# Substitutions in a nanobody against a META domain-containing protein

The target was a META domain-containing protein from Cytophagales: MLQPIGCKANSTFEGTWKLNAYQNLSDGTLQPDPDPDGHGVVLSFAEDGKSVSFKGHTVANAVSGSFIKDGSCNLANSVFGGTKVGEPTQWSNKVWSAMNSVVSYGQNEESLFIYFNDRTEVMIFSKVK

The starting nanobody was: EVQLVESGGGLVQAGGSLRLSCAASGFTSTIEIMTWYRQAPGKEREWVAAIFIDGNTFYADSVKGRFTISRDNSKNTVYLQMNSLKPEDTAVYYCNVLTVSARSGVREYWGQGTQVTVSS

Here is the predicted structure of the unmutated complex.
């Protein structure tokens, strides 16, 4: 199996996505949002060809960024930045390093997985309706 | 009512093979991630392998090259093909399911386990 289902031609980031958890893919450690009813980490993505731009918020900050889709669900040239208020939790703070080390993605209709840190970890997003 | 039912465990000689199955039923939400864990007596539960709904698979270093996780989408069933078994693979193997949504967050479900015993 050379490509995940999410890498087919109908794979798209478009929409608004809430970060639910991180997972370590070497030992399975799960780090869910400690305040799932709270403000959270929410990103809205827009695609233009290979370019993906996004904006949204962490728990404490307004953020924006971009990356390039590089075939076979790879991601390159990530840029991530925002306002500089301290994040109230380590969970919310982690998204800053995670988004600056993205390498690939996968998805279905309601889930987006963004793999980071040499594909050893994953951000697990759900679509916001 | 949601249920996870493991099967396929048993006694096998070192070097042998077993295929575990976990059938998920009663779920009304999409199952995002199906995972096998294992626990030997007196030890902490260990993550073994996961299959994500996007088709990606991940393995603990101790089982890479020997174990293969797969899923039958039509049956909501995950499999673990275990080859080249070693005595240190002896454990109760547990099926785990994650569902994820913006409203409900992460929900985790566990099966009752199936025993795997590898004799030397």
């Amino acid at each position: 199996m050379l490509q995940p289902i999410g890498c087919k031609a109908n794979s798209t980031f478009e929409g608004t996505w809430k970060l639910n958890a991180y997972q370590n893919l070497s030992d399975g450690t799960l780090q869910p949002d400690p305040d799932p009813d709270g403000h959270g980490v929410v990103l809205s993505f827009a695609e233009d060809g290979k370019s993906v731009s996004f904006k949204g918020h962490t728990v404490a900050n307004a953020v924006s960024g971009s990356f390039i889709k590089d075939g076979s669900c790879n991601l390159a040239n990530s840029v991530f930045g925002g306002t500089k208020v301290g994040e109230p939790t380590q969970w919310s703070n982690k998204v800053w390093s995670a988004m600056n080390s993205v390498v690939s993605y996968g998805q279905n209709e309601e889930s987006l997985f963004i793999y980071f840190n040499d594909r050893t970890e994953v951000m697990i997003f759900s679509k916001v309706k | 009512e949601v249920q996870l039912v493991e099967s396929g465990g048993g006694l096998v000689q070192a070097g042998g093979s077993l295929r575990l199955s976990c059938a998920a039923s009663g779920f009304t939400s999409t199952i995002e991630i199906m995972t096998w864990y294992r626990q030997a007596p007196g030890k902490e539960r260990e993550w073994v392998a996961a299959i994500f709904i996007d088709g990606n698979t991940f393995y603990a270093d101790s089982v890479k090259g020997r174990f293969t996780i797969s899923r039958d989408n039509s049956k909501n069933t995950v499999y673990l093909q275990m080859n080249s078994l070693k005595p240190e693979d002896t454990a109760v193997y547990y099926c785990n399911v994650l569902t994820v949504s913006a409203r409900s967050g992460v929900r985790e479900y566990w099966g009752q386990g199936t025993q795997v015993t590898v004799s030397s």

The site combined target strands bearing Phe113, Tyr115 and Ile124 with the loop from Leu25 to Gly28. The binder's CDR2 loop lay against Phe113 and Tyr115, its framework Trp47 met the target loop, and its CDR3 reached Asn20, Leu30 and Pro32. Numbering is sequential along each chain and follows no antibody scheme.

All structures and outcomes came from computation, and none from experiment. Each trial modified the parent sequence, meaning the best design up to that point.

Trial 1. Binding to the target after V100M was predicted to fall sharply. Val100 in CDR3 had rested against target Asn20 and Ile124, whereas the methionine variant could not be placed reliably. A long, flexible side chain may have fitted poorly where a short, branched one had sat.

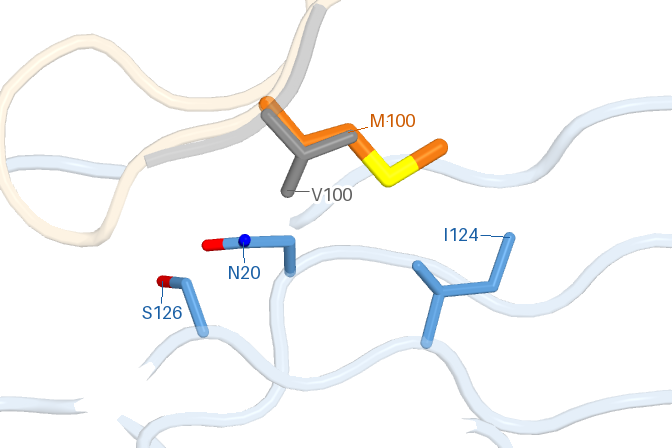
V100M is shown with the old side chain in gray, the new one in orange, and target Asn20, Ile124 and Ser126 in blue. Here and below, any dashes link polar atoms that lie close in one sampled model; the text follows the consensus of the predictions, so the two can differ.

Trial 2. When N56S was introduced, the modelled complex was much weaker, and its geometry uncertain. Asn56 in CDR2 had touched target Pro4 and Tyr115 and hydrogen-bonded to Arg119. Serine is also polar, but was perhaps too short to keep these interactions.

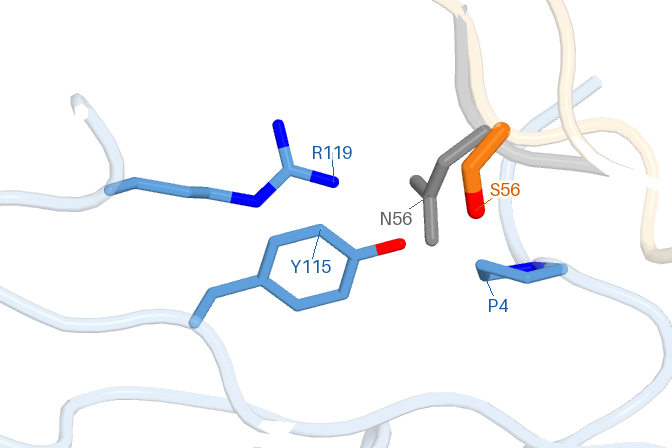
N56S is overlaid on the parent's pose beside target Pro4, Tyr115 and Arg119.

Trial 3. Relative to the parent sequence, I33F greatly weakened the predicted association. Ile33 in CDR1 had only grazed target Gln23 and Ile124, so lost contacts hardly explained why no dependable pose emerged. The side chain's shape may have mattered to the binder's own packing.

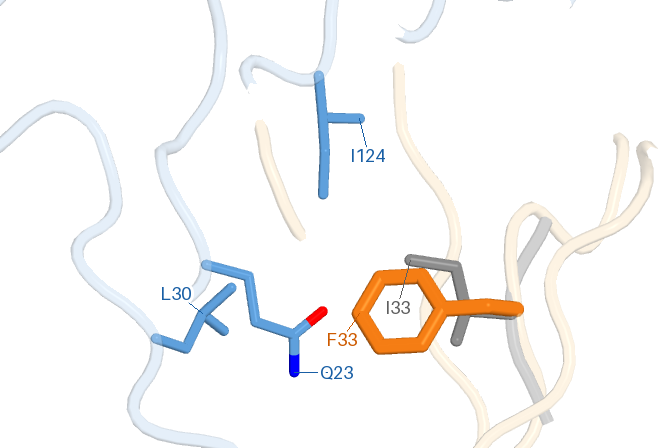
I33F is shown near target Gln23, Leu30 and Ile124.

Trial 4. Predicted binding after F58W was greatly reduced. Phe58 in CDR2 had nestled against target Leu25, Tyr115 and Arg119. The variant found no convincing placement, suggesting that this space could not accommodate tryptophan's larger ring system.

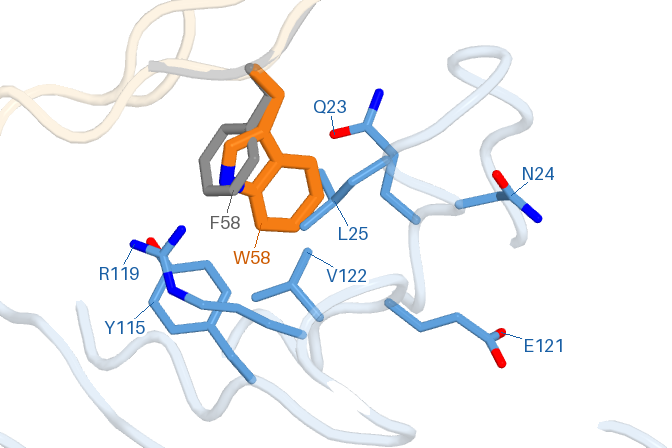
F58W is overlaid on the parent's pose among target residues including Leu25, Tyr115 and Arg119.

Trial 5. With I53N, the computed complex was far weaker. Ile53 in CDR2 had lain against target Asn108 and Phe113, and the variant's position was uncertain. A polar amide was probably a poor replacement for hydrocarbon beside the aromatic ring.

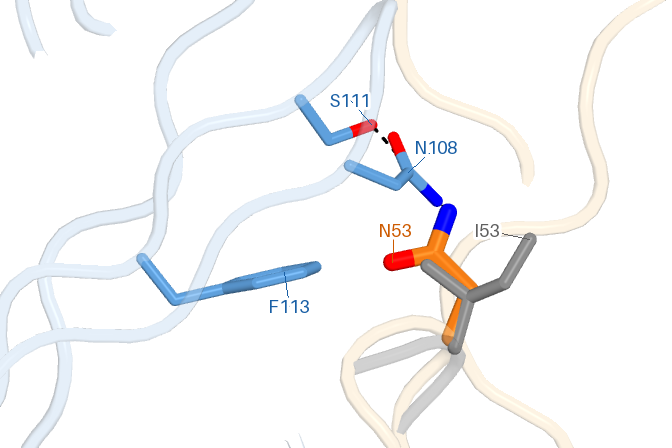
I53N is shown with target Asn108, Ser111 and Phe113.

Trial 6. V106L strengthened the predicted association and was carried forward. In CDR3, Val106 had contacted target Asn20 and Pro32, while the longer leucine reached Leu30. Binder Val100 gained contact with target Ser126, but binder Ala102 left Lys18, and the backbone hydrogen bonds from binder Asp54 to Ile5 and binder Ser101 to Asn20 disappeared. Hydrophobic packing between the leucines may have outweighed those losses.

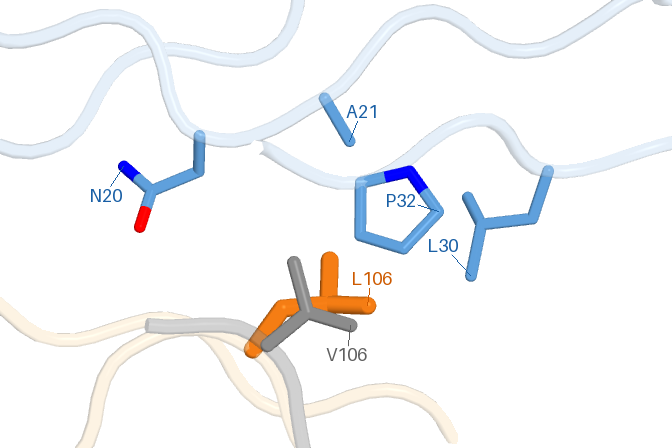
V106L is shown with target Asn20, Ala21, Leu30 and Pro32.

Trial 7. Binding after T57I was predicted to decline, so the parent sequence stood. Neither threonine nor isoleucine at this CDR2 position touched the target consistently, leaving the result unexplained by contacts.

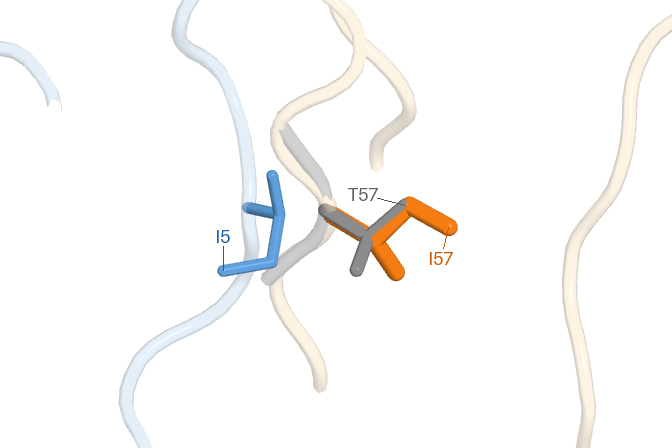
T57I is shown with target Ile5.

Trial 8. When F52I was introduced, the modelled complex was tighter, and the substitution was kept. Phe52 in CDR2 had spanned target Leu25, Phe113, Tyr115 and Val122, of which isoleucine retained only Phe113. Binder Ile33 now packed against target Ile124, while binder Glu32 lost its packing against Ser111. The smaller side chain may have let neighbouring surfaces settle together more comfortably.

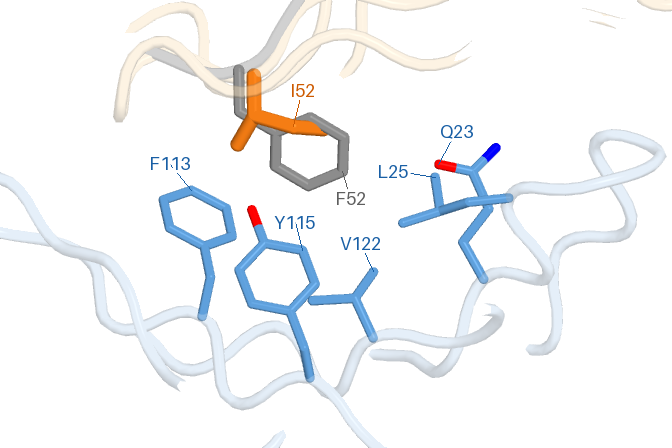
F52I is shown with target Leu25, Phe113, Tyr115 and Val122.

Trial 9. Relative to the new parent sequence, I52W severely weakened the computed association. Isoleucine's contact with target Phe113 gave way to an unresolved binding mode. Isoleucine thus outperformed both aromatic residues tried here, consistent with limited room.

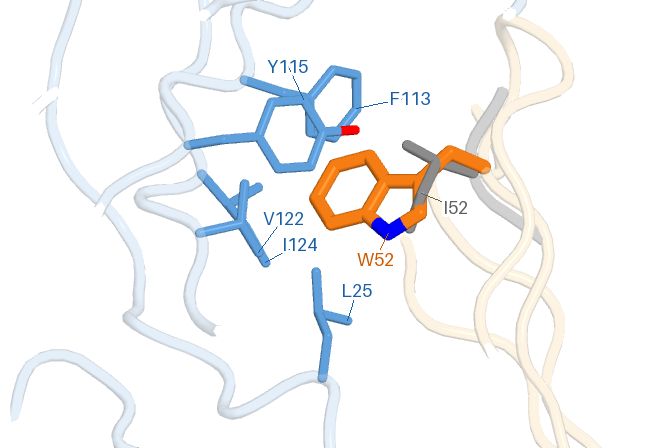
I52W is overlaid on the parent's pose near target Leu25, Phe113 and Tyr115.

Trial 10. Predicted binding after T57I, now tried alongside Ile52, improved, and the variant became the parent sequence. Residue 57 still made no lasting target contact, but binder Tyr37 gained packing against target Gly28, as did binder Asp54 against Gln107. Only F52I separated this variant from that of trial 7, so the effect depended on residue 52, possibly through the seating of CDR2.

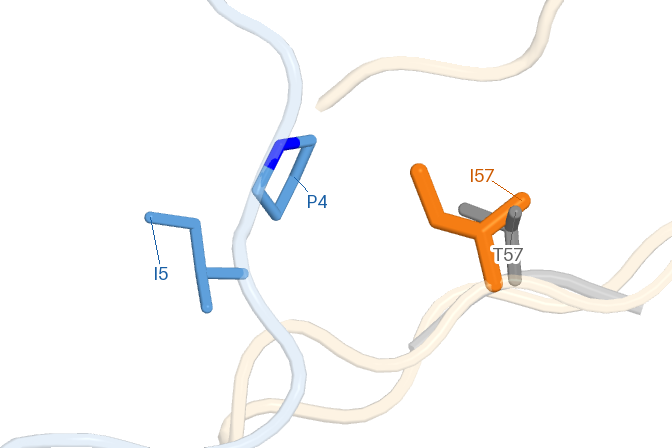
T57I is shown with target Pro4 and Ile5.

Trial 11. With L106F, the modelled complex was much weaker. Phenylalanine kept leucine's contact with target Leu30 and added Asn20, Ala21 and Pro32. Touching more of the target did not mean fitting better, and the rigid ring may have crowded this patch or strained CDR3.

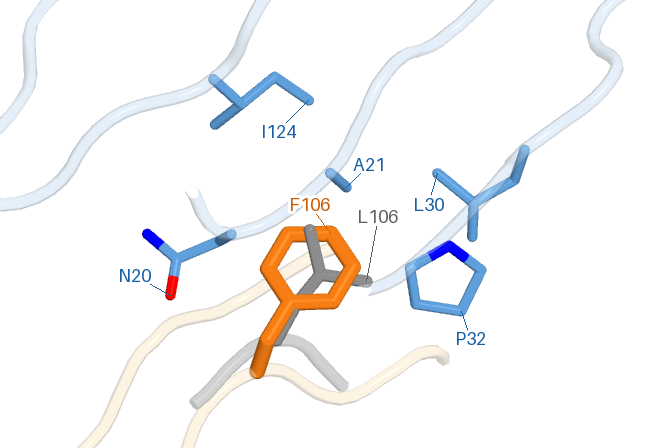
L106F is shown with target Asn20, Ala21, Leu30 and Pro32.

Trial 12. Compared with the parent sequence, I33L greatly weakened the predicted association. Binder Ile33 by then lay against target Phe113 and Ile124, whereas leucine yielded no trustworthy pose. Because these residues are isomers, and phenylalanine had also fared badly, isoleucine's branching near the backbone seemed to matter more than hydrophobicity alone.

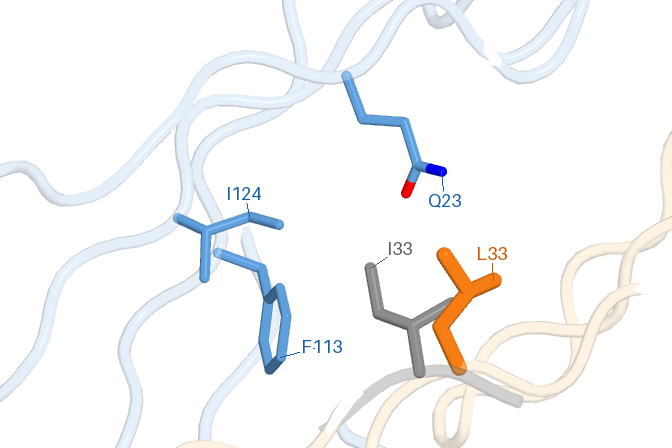
I33L is shown with target Gln23, Phe113 and Ile124.

Trial 13. Binding after I57V/F58L was predicted to drop steeply, and the complex could not be modelled with confidence. Binder Ile57 had lacked a steady partner, while Phe58 had contacted target Leu25, Tyr115 and Arg119. Losing the ring was a plausible cause, but neither substitution was tested alone.

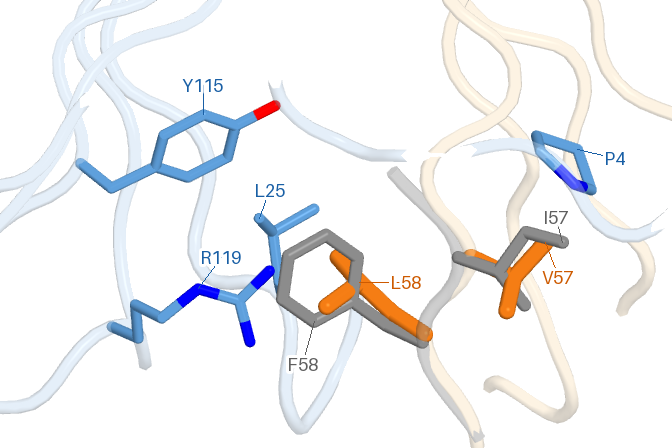
I57V/F58L is overlaid on the parent's pose beside target Pro4, Leu25, Tyr115 and Arg119.

Trial 14. When F58P was introduced, the computed complex was far weaker. Proline kept the contact with target Leu25 but lost Tyr115 and Arg119, although binder Ile52 now also reached Leu25. Proline probably could not replace the broad aromatic surface, and may have distorted the backbone as well.

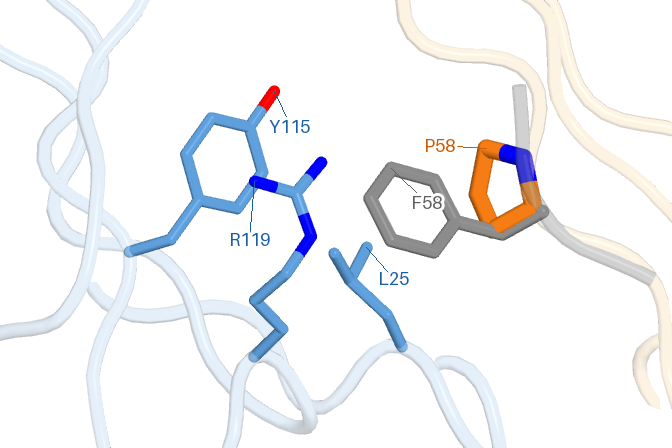
F58P is shown with target Leu25, Tyr115 and Arg119.

Trial 15. T30I did not appreciably alter the predicted association and was not kept. Thr30 in CDR1 had brushed target Asn108, whereas isoleucine leaned on Glu110. Placing hydrocarbon against a charged residue at the site's edge presumably offered little.

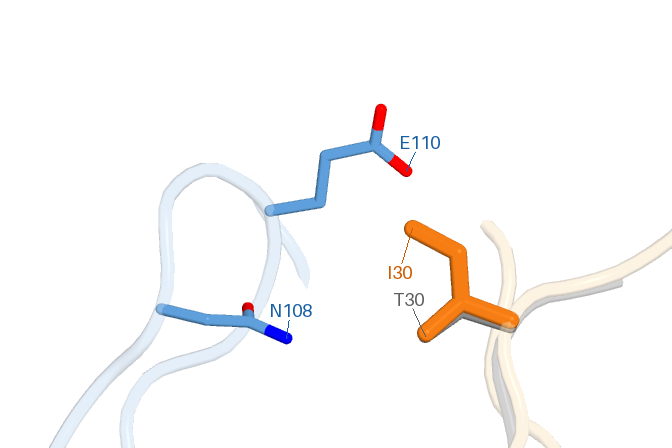
T30I is shown with target Asn108 and Glu110.

Trial 16. Predicted binding after S101A/A102E improved, and both substitutions were kept. Neither original CDR3 residue had held a steady target contact in the parent sequence, and Ala101 made none either. Glu102 lightly touched target Lys129, while binder Leu106 gained packing against Pro32. Charge attraction or a shift of the loop might have helped, but the substitutions' contributions could not be separated.

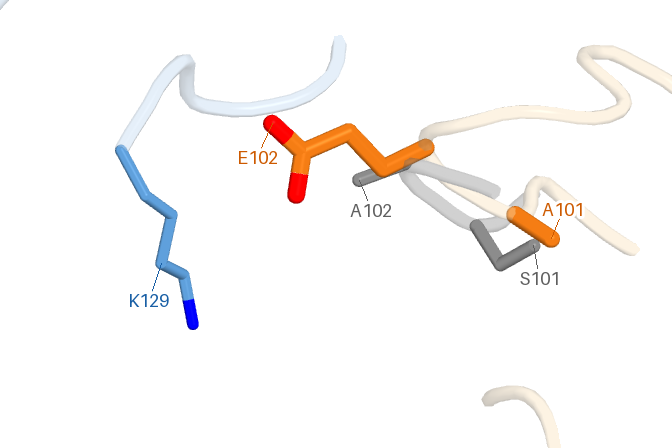
S101A/A102E is shown with target Lys129.

The best design overall carried F52I/T57I/S101A/A102E/V106L. Its interface was confidently modelled, and its predicted binding was far better than at the start. Its sequence was: EVQLVESGGGLVQAGGSLRLSCAASGFTSTIEIMTWYRQAPGKEREWVAAIIIDGNIFYADSVKGRFTISRDNSKNTVYLQMNSLKPEDTAVYYCNVLTVAERSGLREYWGQGTQVTVSS

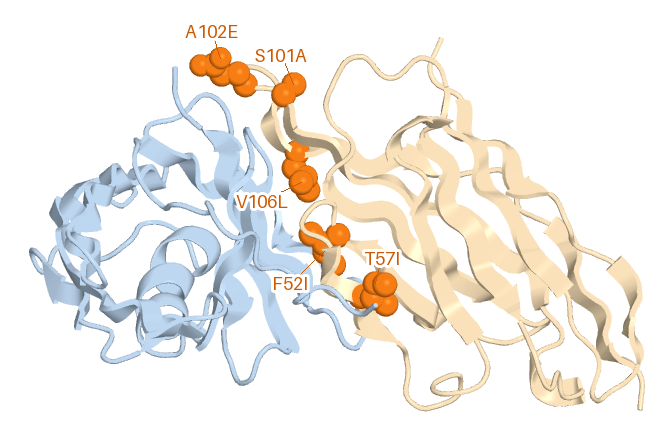
The whole final complex is shown with the target in pale blue, the binder in pale orange and the substituted side chains as orange spheres.

The predictions favored a binder that fitted closely around target Phe113 and Tyr115. Branched hydrophobic side chains suited this surface, with binder Ile52 and Ile53 against Phe113 and binder Ile33 against Ile124. Binder Phe58 supplied an aromatic ring for target Leu25, Tyr115 and Arg119, while binder Asn56 offered an amide for hydrogen bonds to Tyr115 and Arg119. In CDR3, compact Val100 suited target Asn20, and Leu106 suited the nonpolar patch of target Ala21, Leu30 and Pro32.

Other binder residues contributed contacts but were never varied. Glu32 hydrogen-bonded to target Ser111, Asp54 did so to target Tyr115 and the Gly6 backbone, Trp47 covered the target's Leu25 loop, and Leu98 and Glu108 met target Leu30.

Within the binder, the predictions favored Ile57 only once Ile52 was present, and supported Ala101 and Glu102 as a pair. They disfavored extra bulk at positions 33, 52, 58 and 100, a ring at 106, altered branching at 33, a polar amide at 53, a shorter side chain at 56 and proline at 58. Overall, they favored matching the target's shape over simply touching more of it.